Interviewer: The target is a phosphomevalonate dehydratase small subunit-like domain-containing protein from Planctomycetota, and the binder is a nanobody.

Target sequence: MVKGRASGRALVCRAPFSFLGDVDMDTGEIIASGHERRGESIAGRVMIYPETKGSSSGCVVLMVLAKKGRQPAAIVLSKPADPNIVEGAIIAGVTLLCEPDEDLVASVPHGAVVEADAFEGLVRWLEPD

Starting nanobody: QVQLVESGGGLVQAGGSLRLSCAASGFELSDYPNGWYRQAPGKEREFVAAIFRSGGSTYYADSVKGRFTISRDNAKNTVYLQMNSLKPEDTAVYYCAVIEAFSFSGGGSSTYWGQGTQVTVSS

Backbone model:
């Protein structure tokens, strides 16, 4: 877990995700060919996905995105977070939660407004404005 | 006593329609987000549709969007799922839920579930 509290629209991906290769480092747009969310930006989103894709690290990409103000609001993983994403989230100031009691990839609709609260260990489903 | 009771399930041919009902007692549905979830044999429970406290904000799973409509009658304290253009892959037990938060503590979410109602879509 990486402590923080942040809200945004859920970006739900059913497949493993990698910041290195799946996203444009300048814009935060998902550019990976065949990705279900291709064309959407991760900037300000509460990302919800199963796990890091392969062995690649997102640490550097998260830092670059954060410098540009294009980092996600939070990262929520179904499985245990790998050390590299944890390090990247800490450095970028991104809230990180993992191992929810219910699988949020299955339970949270894409685009729902949510708040990730790593102090209380909760994701709250919020009324959209 | 807090209860959620689903009804309206049954057997229907592909292309047909069903309307599920979920009646709540012991609390007001309009105070919480209300949802429909489903679970097919051998699969994990999945989100279908949700309606928020205001009644104006709704969400749908991609697989049902355009075919299913969630609504709520606050006077009857009942939430509905209108299911049109049903497909065999819609076959599942459908659960009504009241969901406010998802936890990471191992204590479960703040979710109240109904008993479920079976929907079977034959080809």
């Amino acid at each position: 877990m990486v402590k923080g509290r942040a809200s945004g629209r859920a970006l739900v991906c059913r497949a493993p995700f990698s910041f290195l290769g799946d996203v444009d480092m300048d814009t935060g747009e998902i550019i990976a060919s065949g990705h279900e969310r291709r064309g959407e930006s991760i900037a300000g989103r509460v990302m919800i996905y199963p796990e890091t894709k392969g062995s690649s690290s997102g640490c550097v990409v998260l830092m670059v995105l954060a410098k540009k103000g294009r980092q996600p609001a939070a990262i929520v993983l179904s499985k245990p977070a790998d050390p590299n994403i944890v390090e990247g989230a800490i450095i970028a100031g991104v809230t990180l939660l993992c191992e929810p009691d219910e699988d949020l990839v299955a339970s949270v609709p894409h685009g729902a407004v949510v708040e990730a609260d790593a102090f209380e260990g909760l994701v709250r489903w919020l009324e959209p404005d | 006593q807090v209860q959620l009771v689903e009804s309206g399930g049954g057997l229907v041919q592909a292309g047909g329609s069903l309307r599920l009902s979920c009646a709540a007692s012991g609390f007001e549905l309009s105070d919480y987000p209300n949802g429909w979830y489903r679970q097919a044999p051998g699969k994990e429970r999945e989100f279908v549709a949700a309606i928020f406290r205001s009644g104006g904000s709704t969400y749908y799973a991609d697989s049902v969007k355009g075919r299913f409509t969630i609504s709520r009658d606050n006077a009857k304290n009942t939430v509905y799922l209108q299911m049109n253009s049903l497909k065999p892959e819609d076959t599942a037990v459908y659960y009504c839920a009241v969901i406010e938060a998802f936890s990471f503590s191992g204590g479960g979410s703040s979710t109240y579930w109904g008993q479920g109602t079976q929907v079977t879509v034959s080809s």

How does the starting design sit?

Designer: All structures and binding effects here come from computation rather than experiment. With each chain numbered sequentially, the binder's CDR3 lies along a target strand, F102 and F104 making backbone hydrogen bonds to target V123 and G121. Binder F47, A50, F52, Y59 and I99 surround target W125, while CDR2 reaches target E127 and P128.

Interviewer: What do S54K, F102L and G108H do?

Designer: This variant ranks far lower, with no reliable pose. Binder F102 normally nestles among target L104, V108, V123 and W125. Leucine may fill that hydrophobic patch poorly, though losing the serine that bonds to target E127 could also matter.

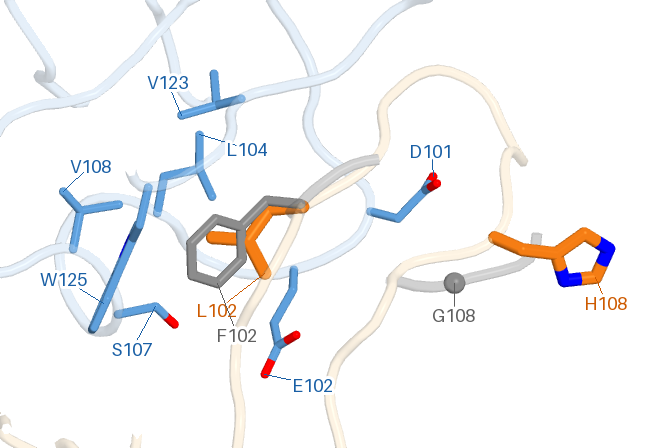
F102L and G108H near target D101, V123 and W125, with old side chains gray, new ones orange and target residues blue throughout. In every panel, a dashed line is a polar contact in that particular model; only those that persist from model to model count as bonds in the text.

Interviewer: And F52T, S105G and S110Y?

Designer: They come out ahead in the prediction and become the baseline. The small threonine gives up phenylalanine's packing on target W125, but binder P33 now reaches that ring and R53 engages target E127. In CDR3, Y110 gains packing on target L122, and G105's backbone bonds to target D101. Any of these gains could contribute.

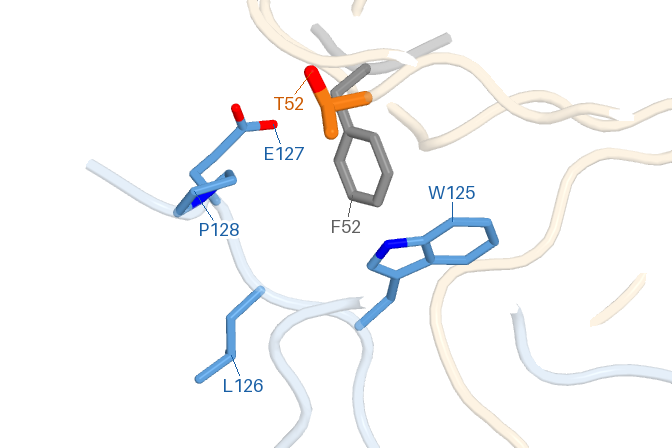
F52T beside target W125, L126, E127 and P128.

Interviewer: What about S54R, S103R and G106S?

Designer: The predicted effect is negative. Both serines lose side-chain hydrogen bonds, to target E127 and D101 respectively, and neither arginine forms a salt bridge in return. Binder R53 also loses its bridge to target E127. S106 adds a backbone bond to target D101, apparently too little to compensate.

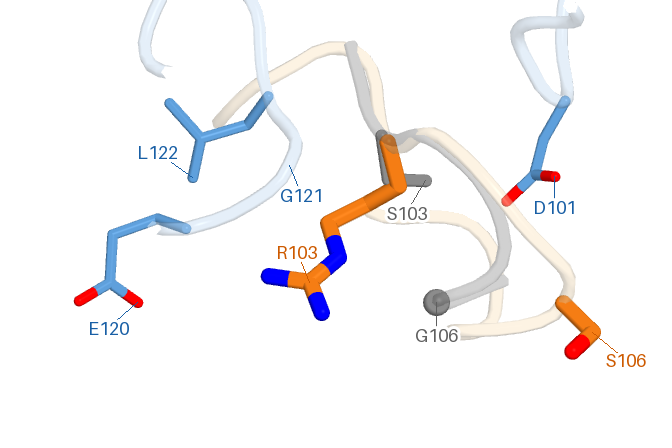
S103R and G106S near target D101 and L122.

Interviewer: Suppose we take Y59Q, F102D and G107D.

Designer: That is a much poorer predicted binder, with no dependable placement. Two aromatic rings that cover hydrophobic target surface disappear, and aspartates arrive at a greasy patch and beside acidic target D101. Each is plausibly costly.

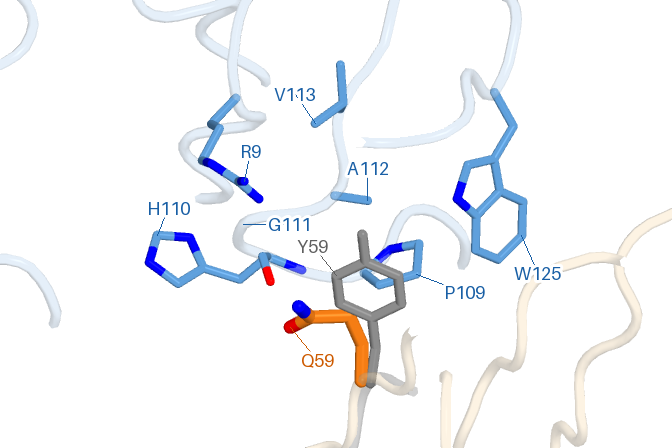
Y59Q, laid onto the earlier pose, near target P109, A112 and W125.

Interviewer: How do S54N, Y59F and Y110G fare?

Designer: They fall far behind in the prediction. F59 keeps the tyrosine's contacts, so suspicion rests more on G110, which abandons target L122, and on N54, which keeps only one of serine's two hydrogen bonds to target E127.

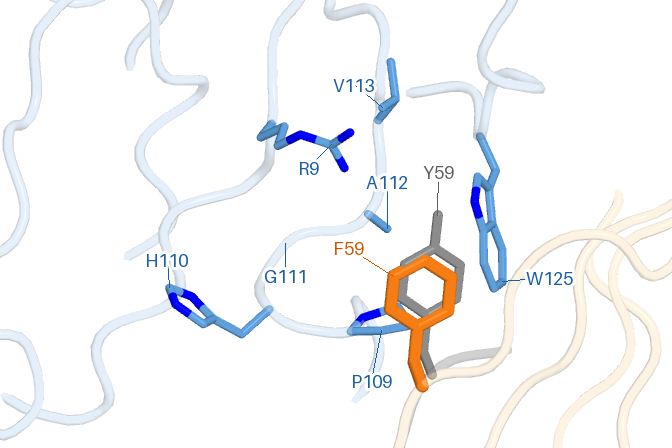
Y59F beside target P109, G111, A112 and W125.

Interviewer: What happens with S57D, E100Q and A101T?

Designer: They are predicted to be very harmful. Q100 gains a backbone bond to target W125, but T101 shifts from target R124 to L122, where binder Y110 loses its hold. D57 makes no lasting contact and adds negative charge near an acidic stretch, another possible cost.

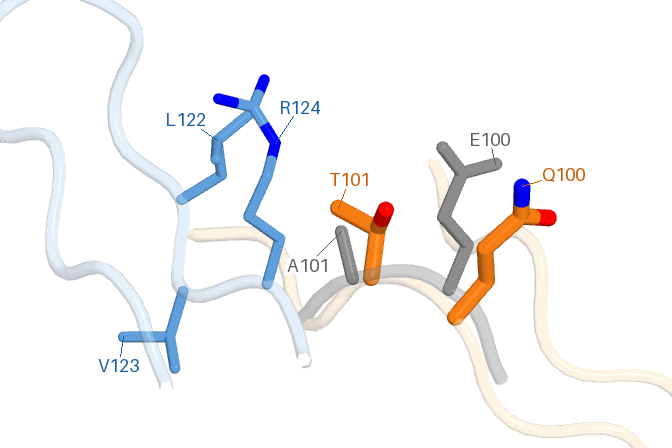
A101T and E100Q along target L122, V123 and R124.

Interviewer: And F104V, G106R and Y110I?

Designer: The variant ranks lower. Binder F104 fills a pocket including target V76, L97, C98, P100, L104 and V123. Valine preserves the backbone bond but reaches only part of that lining. I110 also loses target L122, and R106's new contact with target G121 seems insufficient compensation.

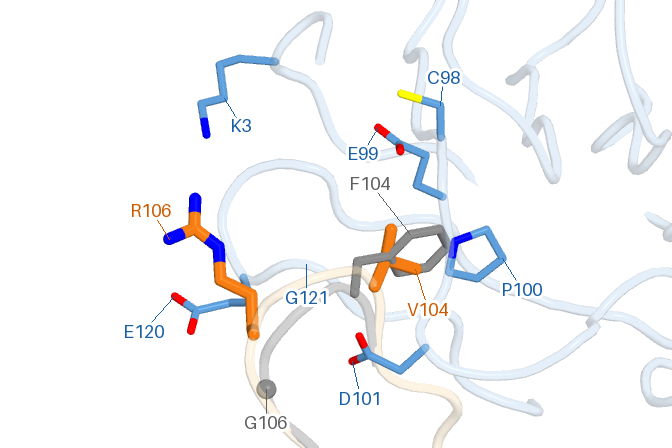
F104V and G106R near target C98, P100 and G121.

Interviewer: Where do T52D, S103Y and G106K land?

Designer: Far behind the baseline in the prediction. D52 puts a negative charge against target E127, which probably repels it. Y103 trades the side-chain bond to target D101 for packing on L122, which binder Y110 loses. K106 bonds to target D101 only through its backbone.

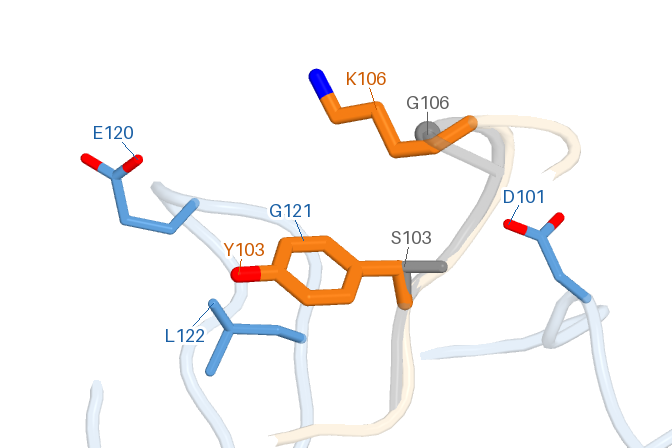
S103Y and G106K near target D101 and L122.

Interviewer: How about R53H, S57G and E100Q?

Designer: This is a poorer predicted binder. Histidine still hydrogen-bonds to target E127 but, being mostly neutral, loses arginine's salt bridge. That is the likeliest cause, since binder positions 57 and 100 only graze the target before and after.

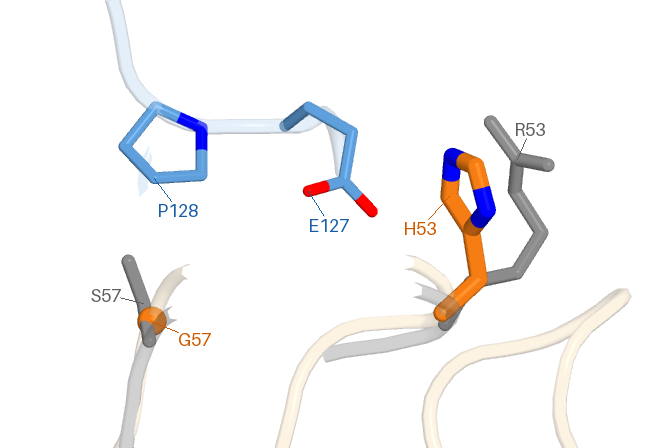
R53H and S57G near target E127 and P128.

Interviewer: What comes of P33D, T52Y and F104H?

Designer: The predicted effect is strongly negative, and the pose becomes uncertain. Aspartate replaces a contact on target W125, a bulky ring returns to binder position 52, and polar histidine replaces the phenylalanine in the hydrophobic pocket. Their separate costs are unknown.

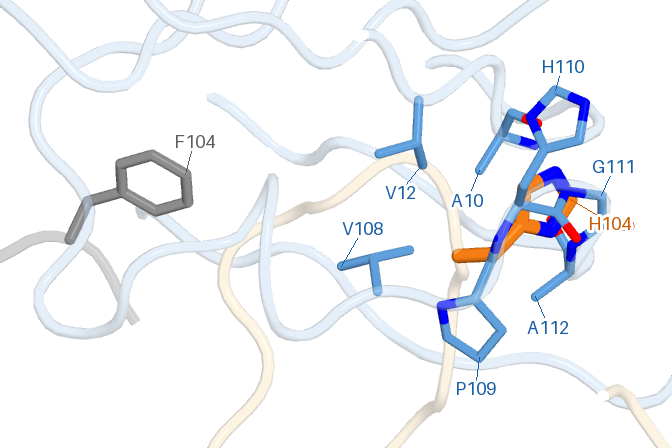
F104H, laid onto the earlier pose, near target V108, P109 and A112.

Interviewer: And S57W, F104Y and G106V?

Designer: They rank lower, although W57 packs against target P128, V106 meets target G121, and Y104 retains most pocket contacts. Tyrosine's hydroxyl may be unwelcome in the pocket, and binder R53 loses its salt bridge to target E127.

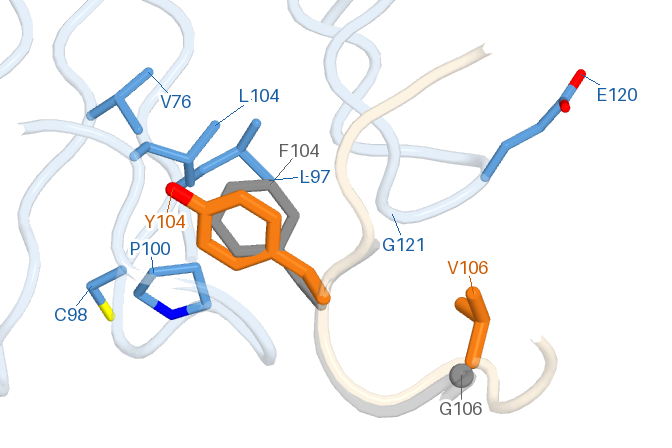
F104Y and G106V near target V76, L97, P100 and G121.

Interviewer: What do P33F, E100D and T111I bring?

Designer: They are predicted to be helpful, and all join the baseline. In CDR1, F33 covers target L126 as well as W125, extending proline's hydrophobic contact. Binder T52 now hydrogen-bonds to target E127, and framework R45 forms a salt bridge with target E102, though a few CDR3 contacts lapse. D100 and I111 have little or no target contact, so F33 is a plausible but unproven source of the gain.

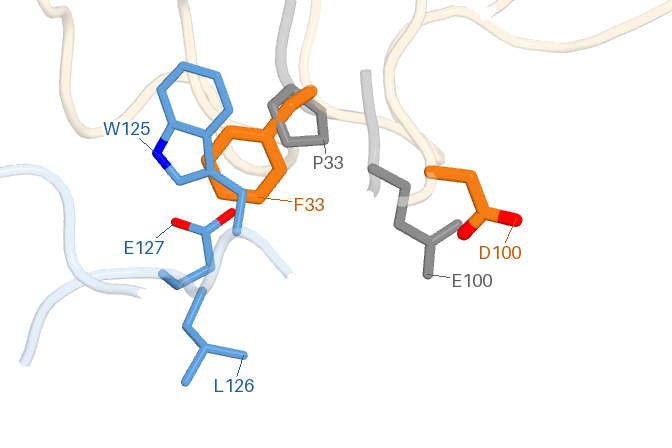
P33F and E100D near target W125, L126 and E127.

Interviewer: How do R53N, S57L and Y59F compare?

Designer: They rank much lower, and the modelled binding position shifts. These CDR2 residues leave target E127, P128 and W125: N53 meets target E115, while L57 and F59 merely brush target G8 and R9. Binder R45's salt bridge also disappears. Which mutation drives the move is unclear.

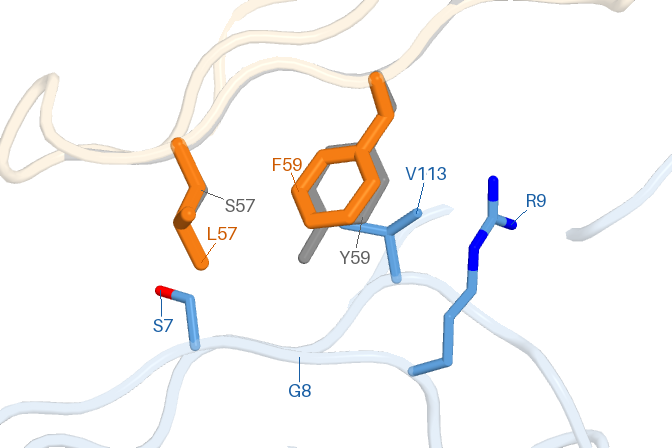
Y59F and S57L, with the old binder laid onto the new pose, near target G8 and R9.

Interviewer: And G56R, G108R and S109P?

Designer: This is a better predicted binder, so it becomes the baseline. None of the new residues holds a steady target contact, although binder G105 regains its backbone bond to target D101. The contacts explain little. Proline might stiffen CDR3, and arginines might complement the acidic surface from a distance.

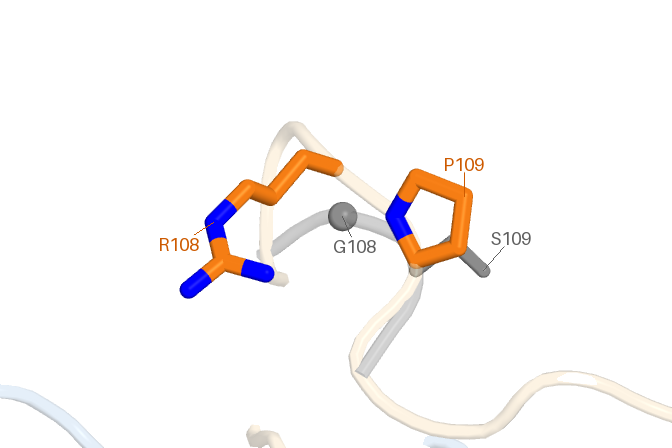
G108R and S109P, with no target residue close enough to draw.

Interviewer: What about A50P, I99T and F102L?

Designer: The predicted effect is sharply negative, leaving no trustworthy pose. All three original residues pack against target W125. Proline may distort the binder's strand, threonine is more polar than isoleucine, and leucine lacks phenylalanine's broad ring.

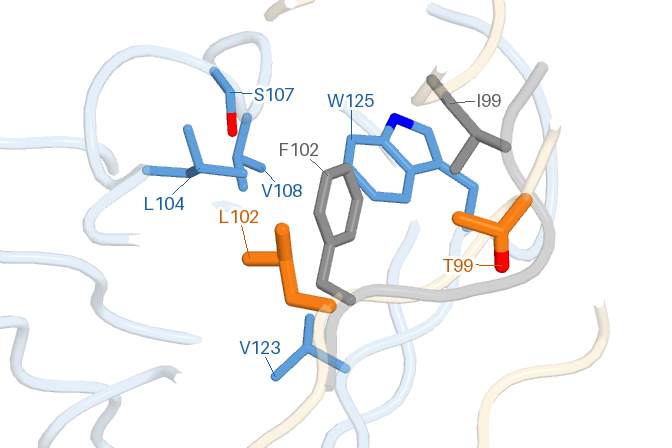
F102L and I99T near target L104, V108, V123 and W125.

Interviewer: And F33L, T52S and Y110S?

Designer: They come out far behind in the prediction, again without a credible pose. Each side chain shrinks, probably thinning the packing on target W125 and L126, E127, and L122 respectively.

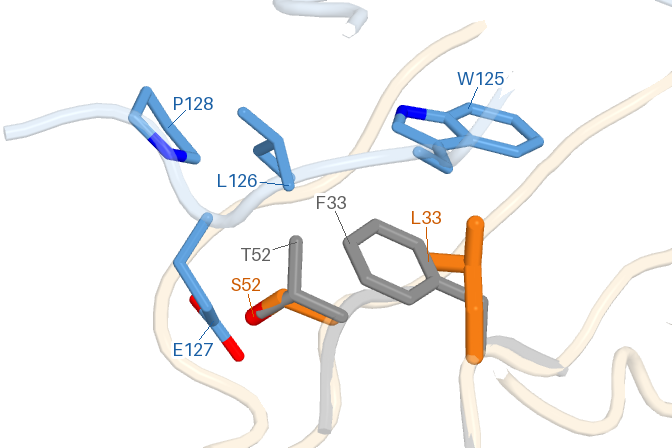
F33L and T52S, laid onto the earlier pose, near target W125, L126 and E127.

Interviewer: Which design is best overall?

Designer: The one carrying P33F, F52T, G56R, E100D, S105G, G108R, S109P, S110Y and T111I. It ranks far higher than the start, with a confidently predicted interface.

Final nanobody: QVQLVESGGGLVQAGGSLRLSCAASGFELSDYFNGWYRQAPGKEREFVAAITRSGRSTYYADSVKGRFTISRDNAKNTVYLQMNSLKPEDTAVYYCAVIDAFSFGGGRPYIYWGQGTQVTVSS

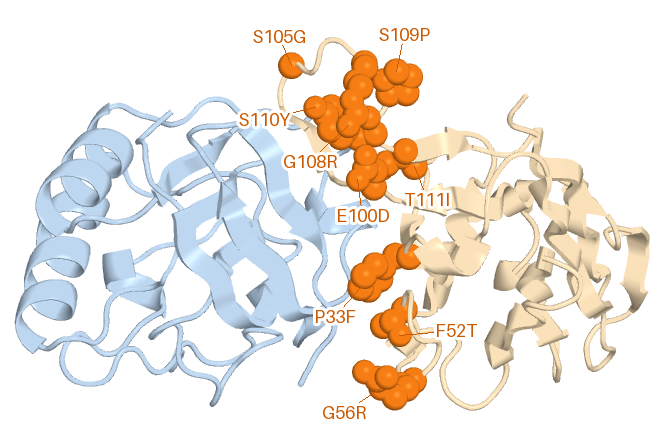
The final complex, target pale blue and binder pale orange, with side chains that differ from the start as orange spheres.

Interviewer: So what does this target want from a binder?

Designer: Mutations came in groups, so individual preferences are inferences. The predictions favor phenylalanines at binder positions 102 and 104, filling hydrophobic sites while their backbones pair with the target strand. They favor enclosing target W125 with F33, F47, A50, Y59 and I99, and covering target L122 with Y110.

At the acidic edges, they favor small hydroxyl side chains: T52 and S54, alongside R53, for target E127, and S103 for target D101, with R45 reaching target E102. They disfavor shrinking the aromatic anchors or making them polar, replacing those serines with bulky residues, and placing negative charge beside the target's acids.